# Design review: a minibinder against a chalcone isomerase domain-containing protein

The starting design was a helical minibinder of 64 residues, rich in charged side chains, that had no reliably predicted way of sitting on its target. That target was a chalcone isomerase domain-containing protein from Gammaproteobacteria. All structures and outcomes described here were predictions from a structural model, plausible but never measured.

Target sequence: MNIRLNYASLLLLFFLPIGSHAQEVAGVNVPEQITLANTTLTLNGAGIRSKFFFDIYVGALYLPEKTKDAETAIDMPGPKRVLMHFLYKEVSQEKLVEGWNDGFKNNHSREQFKALEPKLDAFNQLFITVKRGDQITLDYLPETGTRVTINGQTKGSIPGAEFYPALLRVWLGEEPADSDLKEAMLGGE

Starting binder sequence: QEEEKREEIKRKLREALEQGKSDEEIKKMLKSSGFSEEELKEIIAEVFKESGMDDSEFLDFLFQ

Backbone model:
């Protein structure tokens, strides 16, 4: 009688997503922990990049240790991740690149920006047009530098340790892309 | 009538933009209108479209 309750039923249970604890932000599941470079990273915070009532993407920051302090997060040793899950129907490659350039320009001195420009230009070339539901992950890997992945496909990496702190200032700097998102990524509301 | 309220809020939005009101001032005005956020998104998109702005120019505005 119970042939259907045998090993097939148990195998289905093993394929169910095993919830580590997660937050839901704008309908997006944001796990509280991930593994990167053999290191467990903890969700420091997640929020929505928006303008008026238009939601652009969910942004999430993963760090080895939680902090509410922007400089501590930027300077923290070890691997890091920023996750961007897009909510707006389409964001062109050109708009992503403009956003990177503006974010870097607004949060660095003219001399610092000039020094970053070659790596920023290489970084910009790694992006494509993204649509609702697409994910970008921006990883710091101590042995690799800054890695860009879009929808699970690695696009490339920017070598060195200096670029990722500069990239984090786009969200965590004095002129953040969205001040509500900065607060949320630092563990606020 | 709801259509009359919609046209009124569109006029107020256009005026606020022309006057250089801040994003927070505009958002507060829109929230006080009684329209849902979904309706406000439509209203905002309509105002920008009627000003001759295409999708790319609207995206530029959103990414400021």
């Amino acid at each position: 009688m119970n042939i259907r309750l045998n090993y097939a039923s148990l195998l289905l249970l093993f394929f169910l997503p095993i919830g580590s604890h997660a937050q839901e932000v704008a309908g997006v599941n944001v796990p509280e922990q991930i593994t990167l470079a053999n290191t467990t990273l903890t969700l420091n915070g997640a929020g929505i990049r928006s303008k008026f009532f238009f939601d652009i993407y969910v942004g999430a920051l993963y760090l080895p240790e939680k902090t509410k302090d922007a400089e501590t997060a930027i300077d923290m040793p070890g691997p890091k991740r920023v996750l961007m899950h897009f909510l707006y129907k389409e964001v062109s490659q050109e708009k992503l690149v403009e956003g990177w350039n503006d974010g870097f320009k607004n949060n660095h001195s003219r001399e610092q920006f000039k020094a970053l420009e070659p790596k920023l230009d290489a970084f910009n070339q790694l992006f494509i047009t993204v649509k609702r539901g697409d994910q970008i992950t921006l990883d710091y890997l101590p042995e690799t530098g800054t890695r860009v992945t879009i929808n699970g496909q690695t696009k490339g990496s920017i070598p060195g340790a200096e670029f990722y702190p500069a990239l984090l200032r786009v969200w965590l700097g004095e002129e953040p892309a969205d001040s509500d998102l900065k607060e949320a990524m630092l563990g606020g509301e | 009538q709801e259509e009359e309220k919609r046209e009124e809020i569109k006029r107020k939005l256009r005026e606020a933009l022309e006057q250089g009101k801040s994003d927070e001032e505009i958002k507060k005005m829109l929230k006080s209108s009684g329209f849902s956020e979904e309706e406000l998104k439509e209203i905002i998109a309509e105002v920008f479209k009627e000003s001759g702005m295409d999708d790319s120019e609207f995206l530029d505005f959103l990414f400021q």

Each step applied mutations to the parent sequence, meaning the best design up to that point, and was judged against it. All mutations were in the binder.

## Step 1: K27M

With K27M in place, predicted affinity for the target stayed about the same. Methionine removed a positive charge from helix 2, but neither version docked convincingly, leaving no dependable contacts to compare. The mutation was not kept.

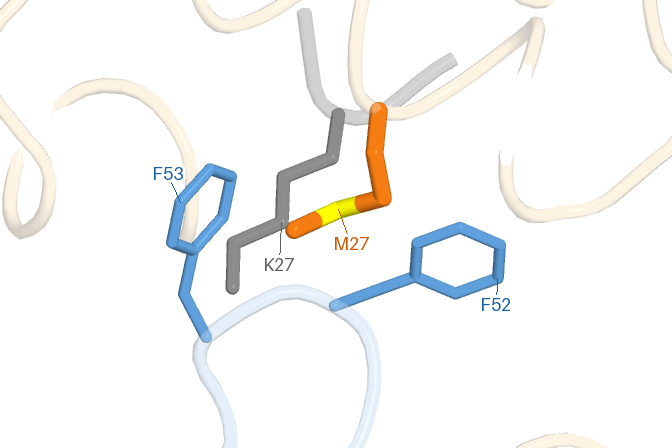
K27M near target Phe52 and Phe53, with the old side chain in gray, the new one in orange and target residues in blue. Throughout, dashed lines are the polar contacts of just the one model drawn; a bond that most other predictions lack is treated as absent in the text.

## Step 2: F63M

The mutation modeled here was F63M, and it appeared to enhance binding. The previously unsettled binder took up a defined position, in which Met63 of helix 4 lay against target Ile56 and Val91 and hydrogen-bonded through its backbone to target Arg49. Flexible methionine may have fitted this aliphatic patch better than a rigid ring. F63M was carried forward.

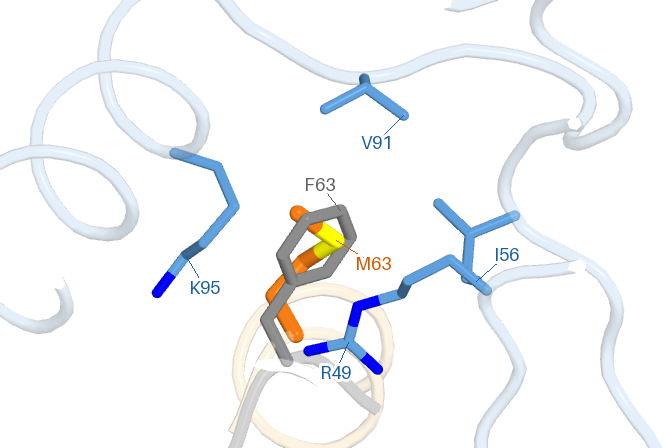
F63M with target Arg49, Ile56, Val91 and Lys95.

## Step 3: K41W, F61L and L62W

Against the parent sequence, the K41W, F61L and L62W variant was predicted to bind far more weakly. In the parent, Lys41 of helix 3 had rested on target Phe53 and Phe54. In helix 4, Phe61 had met target Lys51 and Phe52, while Leu62 sat among target Lys51, Phe54, Ile56 and Tyr88. The variant had no reliable placement and was dropped. Tryptophan may have overfilled the space around position 62, though no mutation was isolated.

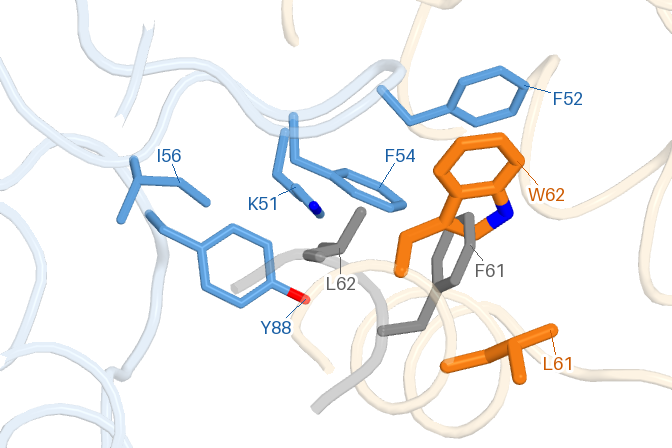
L62W and F61L with target Lys51, Phe52, Phe54, Ile56 and Tyr88.

## Step 4: K41R, F58L and F61L

With K41R, F58L and F61L, the modeled association seemed to deteriorate. Arg41 kept lysine's packing and added a hydrogen bond to the backbone of target Phe53. However, Leu58 only grazed target Tyr88, where Phe58 had covered target Phe54. Leu61 traded packing against target Lys51 and Phe52 for a backbone hydrogen bond to Lys51, and binder Lys27 also left Phe52. Losing the aromatic packing probably outweighed the new bonds, and the parent sequence stood.

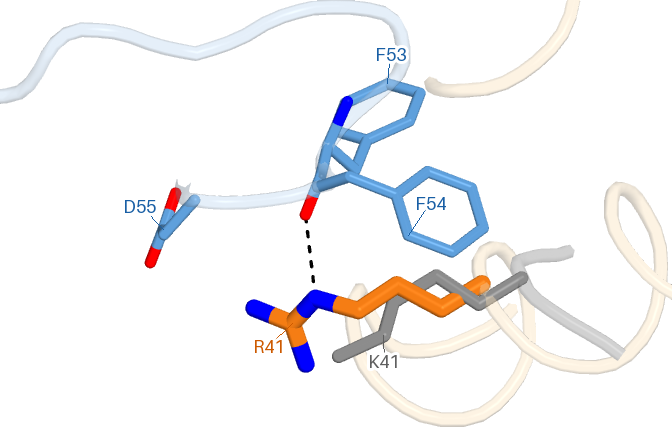
K41R with target Phe53, Phe54 and Asp55.

## Step 5: L30V

Mutant L30V showed diminished predicted binding. Both leucine and valine reached target Phe53 from helix 2, but elsewhere binder Leu62 lost contact with target Lys51, while binder Phe61 gained a backbone hydrogen bond to it. Valine is shorter and less suited to helices, so it may have shifted how the binder sat. Leu30 was retained.

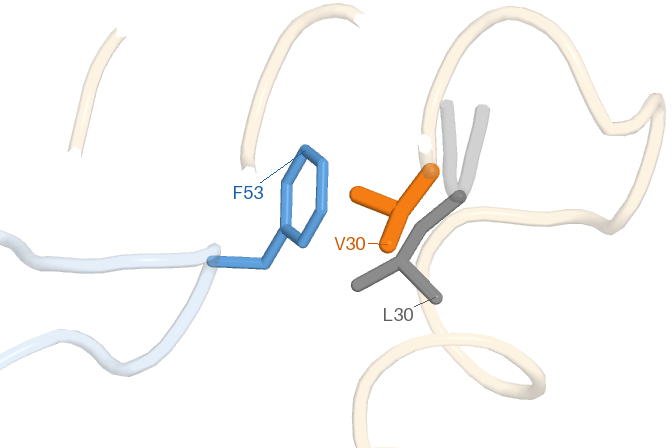
L30V beside target Phe53.

## Step 6: D60S

Once D60S was included, the binder was predicted to outbind the parent sequence. Asp60 in helix 4 had formed a salt bridge with target Lys95, but also lay near the negative charge of target Glu98. Ser60 hydrogen-bonded to both and still touched Lys95. A neutral hydroxyl likely suited this mixed-charge stretch of target helix by keeping polar contacts without the repulsion. D60S was adopted.

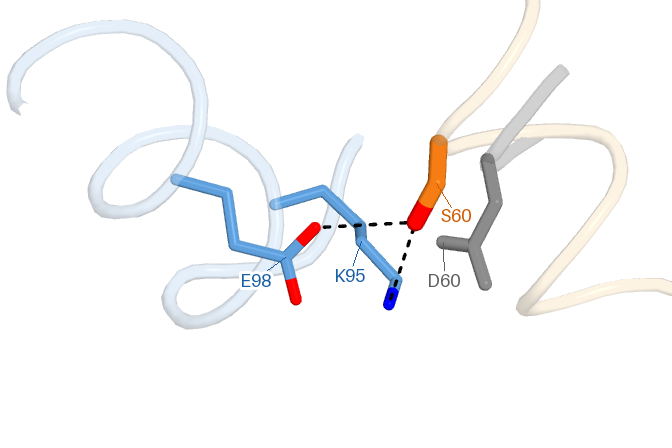
D60S with target Lys95 and Glu98.

## Step 7: D23S, L59F and S60L

In the case of D23S, L59F and S60L, predicted affinity fell sharply, and the binder no longer docked reliably. Asp23 in helix 2 had made a salt bridge with target Lys51, and Leu59 had nestled against target Tyr88, Val91 and Lys95. The mutations removed that charge, enlarged position 59 and took away the hydroxyl of Ser60. Any of these could have contributed, and none was kept.

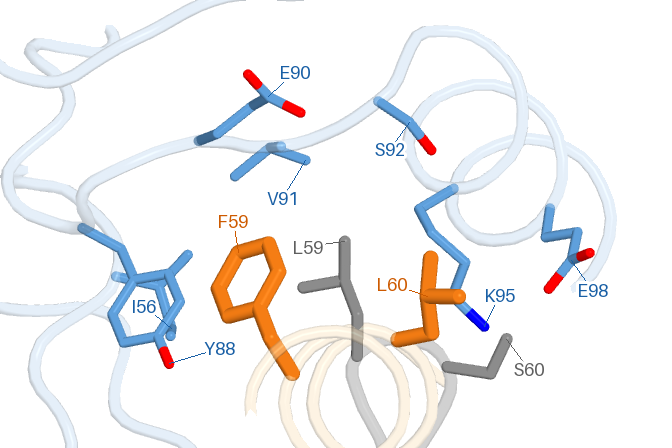
L59F and S60L with target residues including Tyr88, Val91, Lys95 and Glu98.

## Step 8: K31L, S56Q and L62W

Modeled together, K31L, S56Q and L62W appeared to impair binding severely. Lys31 had leaned on target Phe53, Ser56 had hydrogen-bonded to target Lys95, and Leu62 had filled the space by target Ile56 and Tyr88. The variant gave no trustworthy complex and was discarded. This second failure involving Trp62 strengthened the suspicion of crowding without proving it.

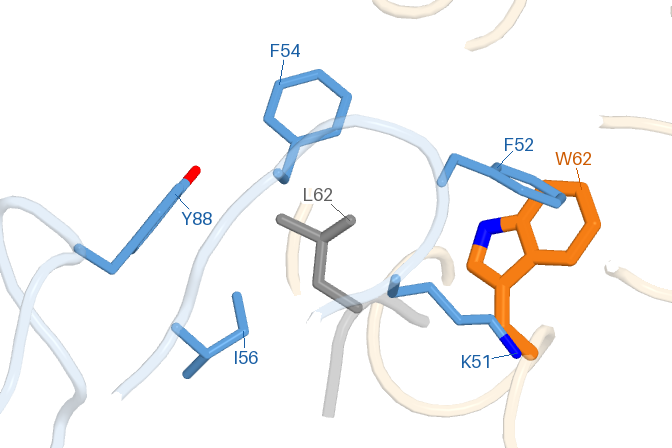
L62W, laid onto the earlier design's pose, with target Lys51, Phe52, Phe54, Ile56 and Tyr88.

## Step 9: K27M, S56E and F61M

Compared with the parent sequence, the K27M, S56E and F61M variant was predicted to bind more tightly. Met27 touched target Phe52 and Phe53, as lysine had. Glu56 hydrogen-bonded to target Ser92 in place of Lys95, against which it now rested. Met61 preserved the packing with target Lys51 and Phe52 and added a backbone hydrogen bond to Lys51.

All three were carried forward, and the credit could not be divided. K27M had been neutral alone, but in a binder without a defined interface.

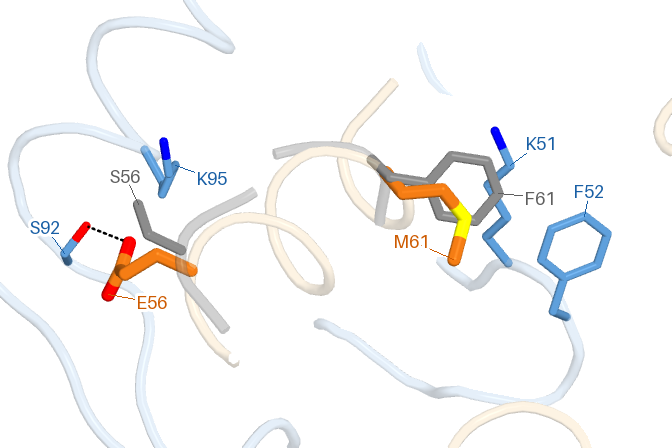
F61M and S56E with target Lys51, Phe52, Ser92 and Lys95.

## Step 10: M27T, D55W and L59Y

With M27T, D55W and L59Y, the computed association deteriorated greatly, leaving no clear binding position. Threonine shortened the side chain that had reached target Phe52 and Phe53, and tryptophan replaced an aspartate that only brushed target Lys89. Tyr59, like Phe59 earlier, may have been too bulky beside target Tyr88 and Val91, though neither was tested alone. The set was rejected.

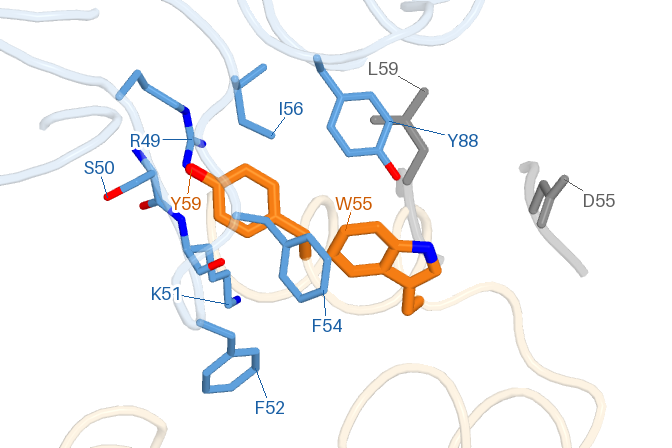
L59Y and D55W, laid onto the earlier design's pose, with target residues including Arg49, Lys51, Phe54 and Tyr88.

## Step 11: L13F, K31E and M61F

The L13F, K31E and M61F mutant had roughly preserved binding in the model. Position 13 in helix 1 made no lasting target contact before or after. Glu31 still met target Phe53, suggesting that this contact relied on side-chain carbons more than charge. Phe61 kept its packing but lost the backbone hydrogen bond, while binder Ile44 and Leu62 drew away from target Phe52 and Lys51, respectively. The contacts did not explain why this cost so little. The parent sequence remained.

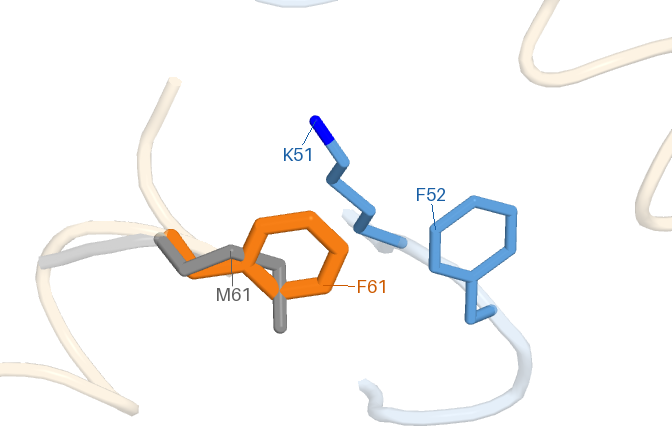
M61F with target Lys51 and Phe52.

## Step 12: D23S, L40R and K41S

When D23S, L40R and K41S were included, the binder was predicted to fall far short of the parent sequence, and its placement became uncertain. Ser23 again gave up the charge that paired with target Lys51. In helix 3, arginine put a charge where Leu40 had met target Phe53, and serine removed the long chain that had spanned Phe53 and Phe54. Poorer cover for these rings was one plausible cause. The variant was set aside.

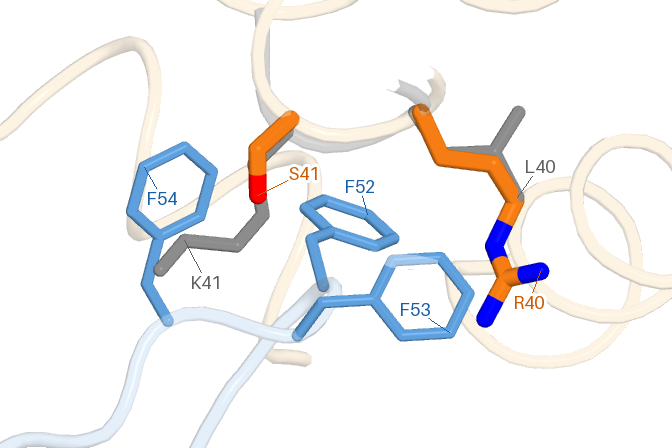
K41S and L40R, laid onto the earlier design's pose, with target Phe52, Phe53 and Phe54.

## Step 13: K41R

In the case of K41R alone, predicted affinity stayed put. Arginine lay across target Phe53 and Phe54 like lysine, and its extra hydrogen bond to the Phe53 backbone brought no evident benefit. This pointed to the two leucine mutations as the likelier source of the loss in step 4. Lys41 stayed.

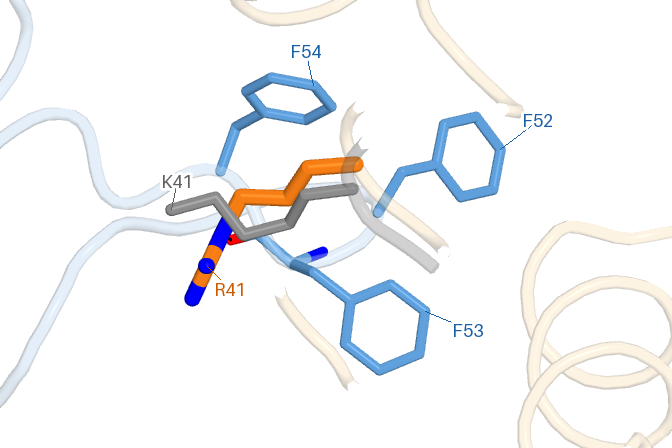
K41R with target Phe52, Phe53 and Phe54.

## Step 14: M61H, L62M and Q64E

The combination modeled here was M61H, L62M and Q64E, and it appeared to impair binding badly. Met61 and Leu62 had provided nonpolar packing, and the backbones of Leu62 and Gln64 had hydrogen-bonded to target Arg49. The variant could not be placed with confidence and was dropped. A more polar residue beside target Phe52, or the loss of leucine's branched shape, might have been responsible.

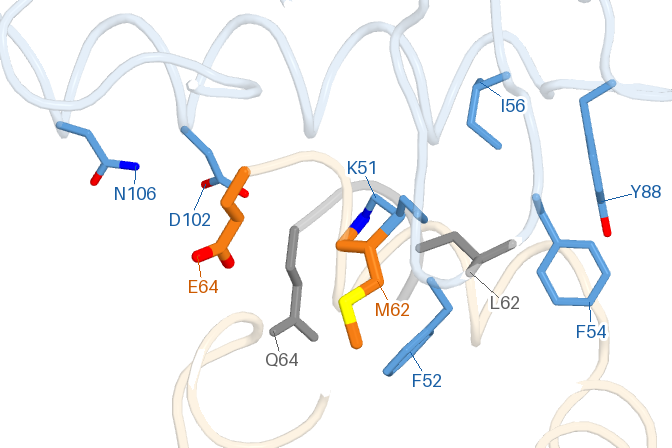
L62M and Q64E with target residues including Lys51, Phe54, Ile56 and Tyr88.

## Step 15: E42Q, A45I and Q64R

Set against the parent sequence, the E42Q, A45I and Q64R variant was expected to bind more tightly. Ala45 in helix 3 had scarcely reached target Phe54, whereas isoleucine packed against it. Position 42 had no steady target contact in either form. Terminal Arg64 lost the backbone hydrogen bond to target Arg49 and only skimmed Arg49, Lys51 and Ala177. Better burial of Phe54 was a plausible explanation, but A45I was not tested separately. All three were carried forward.

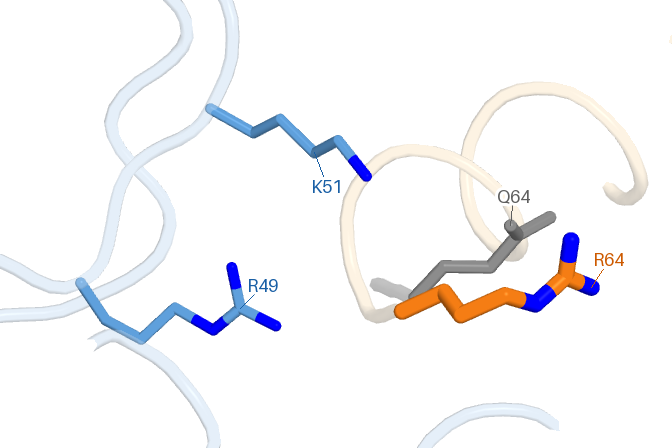
Q64R with target Arg49 and Lys51.

## Step 16: D23Q, E37T and F58Y

With D23Q, E37T and F58Y, the predicted association worsened drastically, and no dependable complex emerged. Neutral Gln23 could not replace the salt bridge to target Lys51. Threonine shortened a side chain that had rested on target Phe53, and Tyr58 added a hydroxyl to the ring facing target Phe54. Their effects could not be separated, and none was adopted.

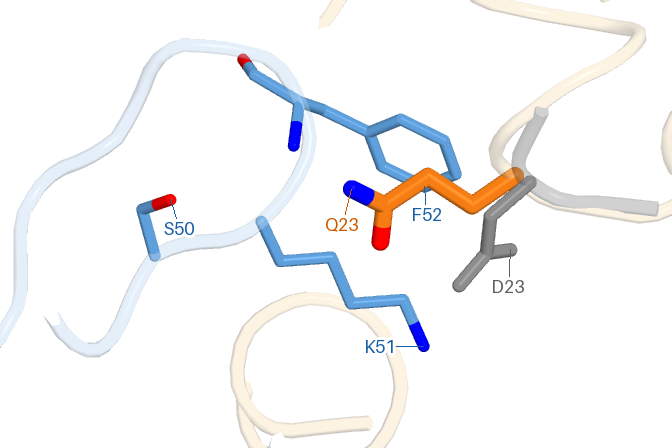
D23Q, laid onto the earlier design's pose, with target Ser50, Lys51 and Phe52.

## Step 17: K12R, E38D and K41R

The K12R, E38D and K41R mutant showed essentially preserved predicted binding. All three mutations conserved charge, and positions 12 and 38 had no persistent target contact before or after. Arg41 again kept its packing and bonded to the backbone of target Phe53, with no apparent gain. The parent sequence was unchanged.

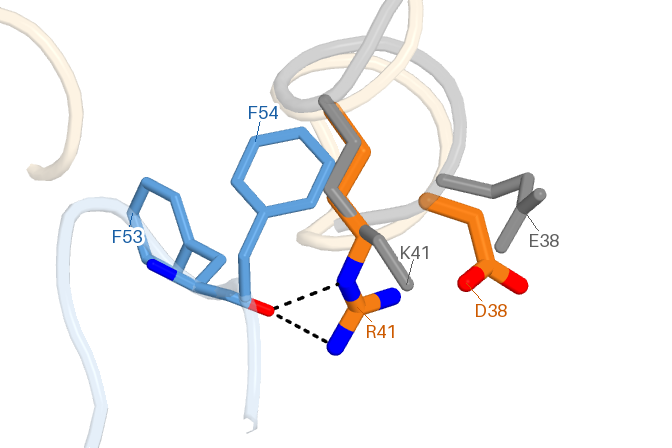
K41R and E38D with target Phe53 and Phe54.

## The best design and what the target wants

The best design came from step 15 and carried K27M, E42Q, A45I, S56E, D60S, F61M, F63M and Q64R. It had a confidently modeled interface and was predicted to bind far better than the start.

Final binder sequence: QEEEKREEIKRKLREALEQGKSDEEIMKMLKSSGFSEEELKQIIIEVFKESGMDDEEFLSMLMR

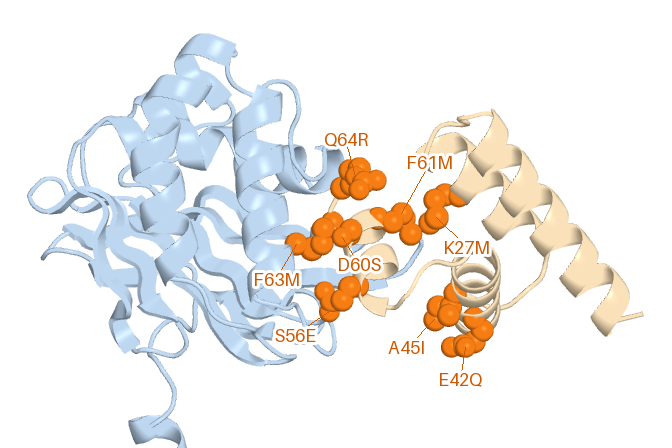
The whole final complex, with the target in pale blue, the binder in pale orange and side chains that differ from the start as orange spheres.

The predictions favored a binder that wrapped target Phe52, Phe53 and Phe54 in nonpolar surface. Binder Ile26, Met27, Leu30, Leu40, Ile44, Ile45 and Phe58 supplied it, helped by the side-chain carbons of Lys31, Glu37 and Lys41. Position 41 accepted arginine, position 31 appeared to accept glutamate, and methionine or phenylalanine served at position 61.

Helix 4 covered a second patch, formed by target Ile56, Tyr88 and Val91. Here the predictions favored aliphatic side chains, with leucine at 59 and 62 and methionine at 63, while the backbone of positions 61 to 63 bonded to target Lys51 and Arg49. Among polar contacts, they favored a small neutral hydroxyl at 60, between target Lys95 and Glu98, and designs that kept Asp23 paired with target Lys51.

The clearest things to avoid, each isolated by a single mutation, were valine at 30, aspartate at 60 and phenylalanine at 63. Predicted binding also collapsed in every variant that removed Asp23 or put an aromatic ring at 59 or 62, although those mutations always came with others.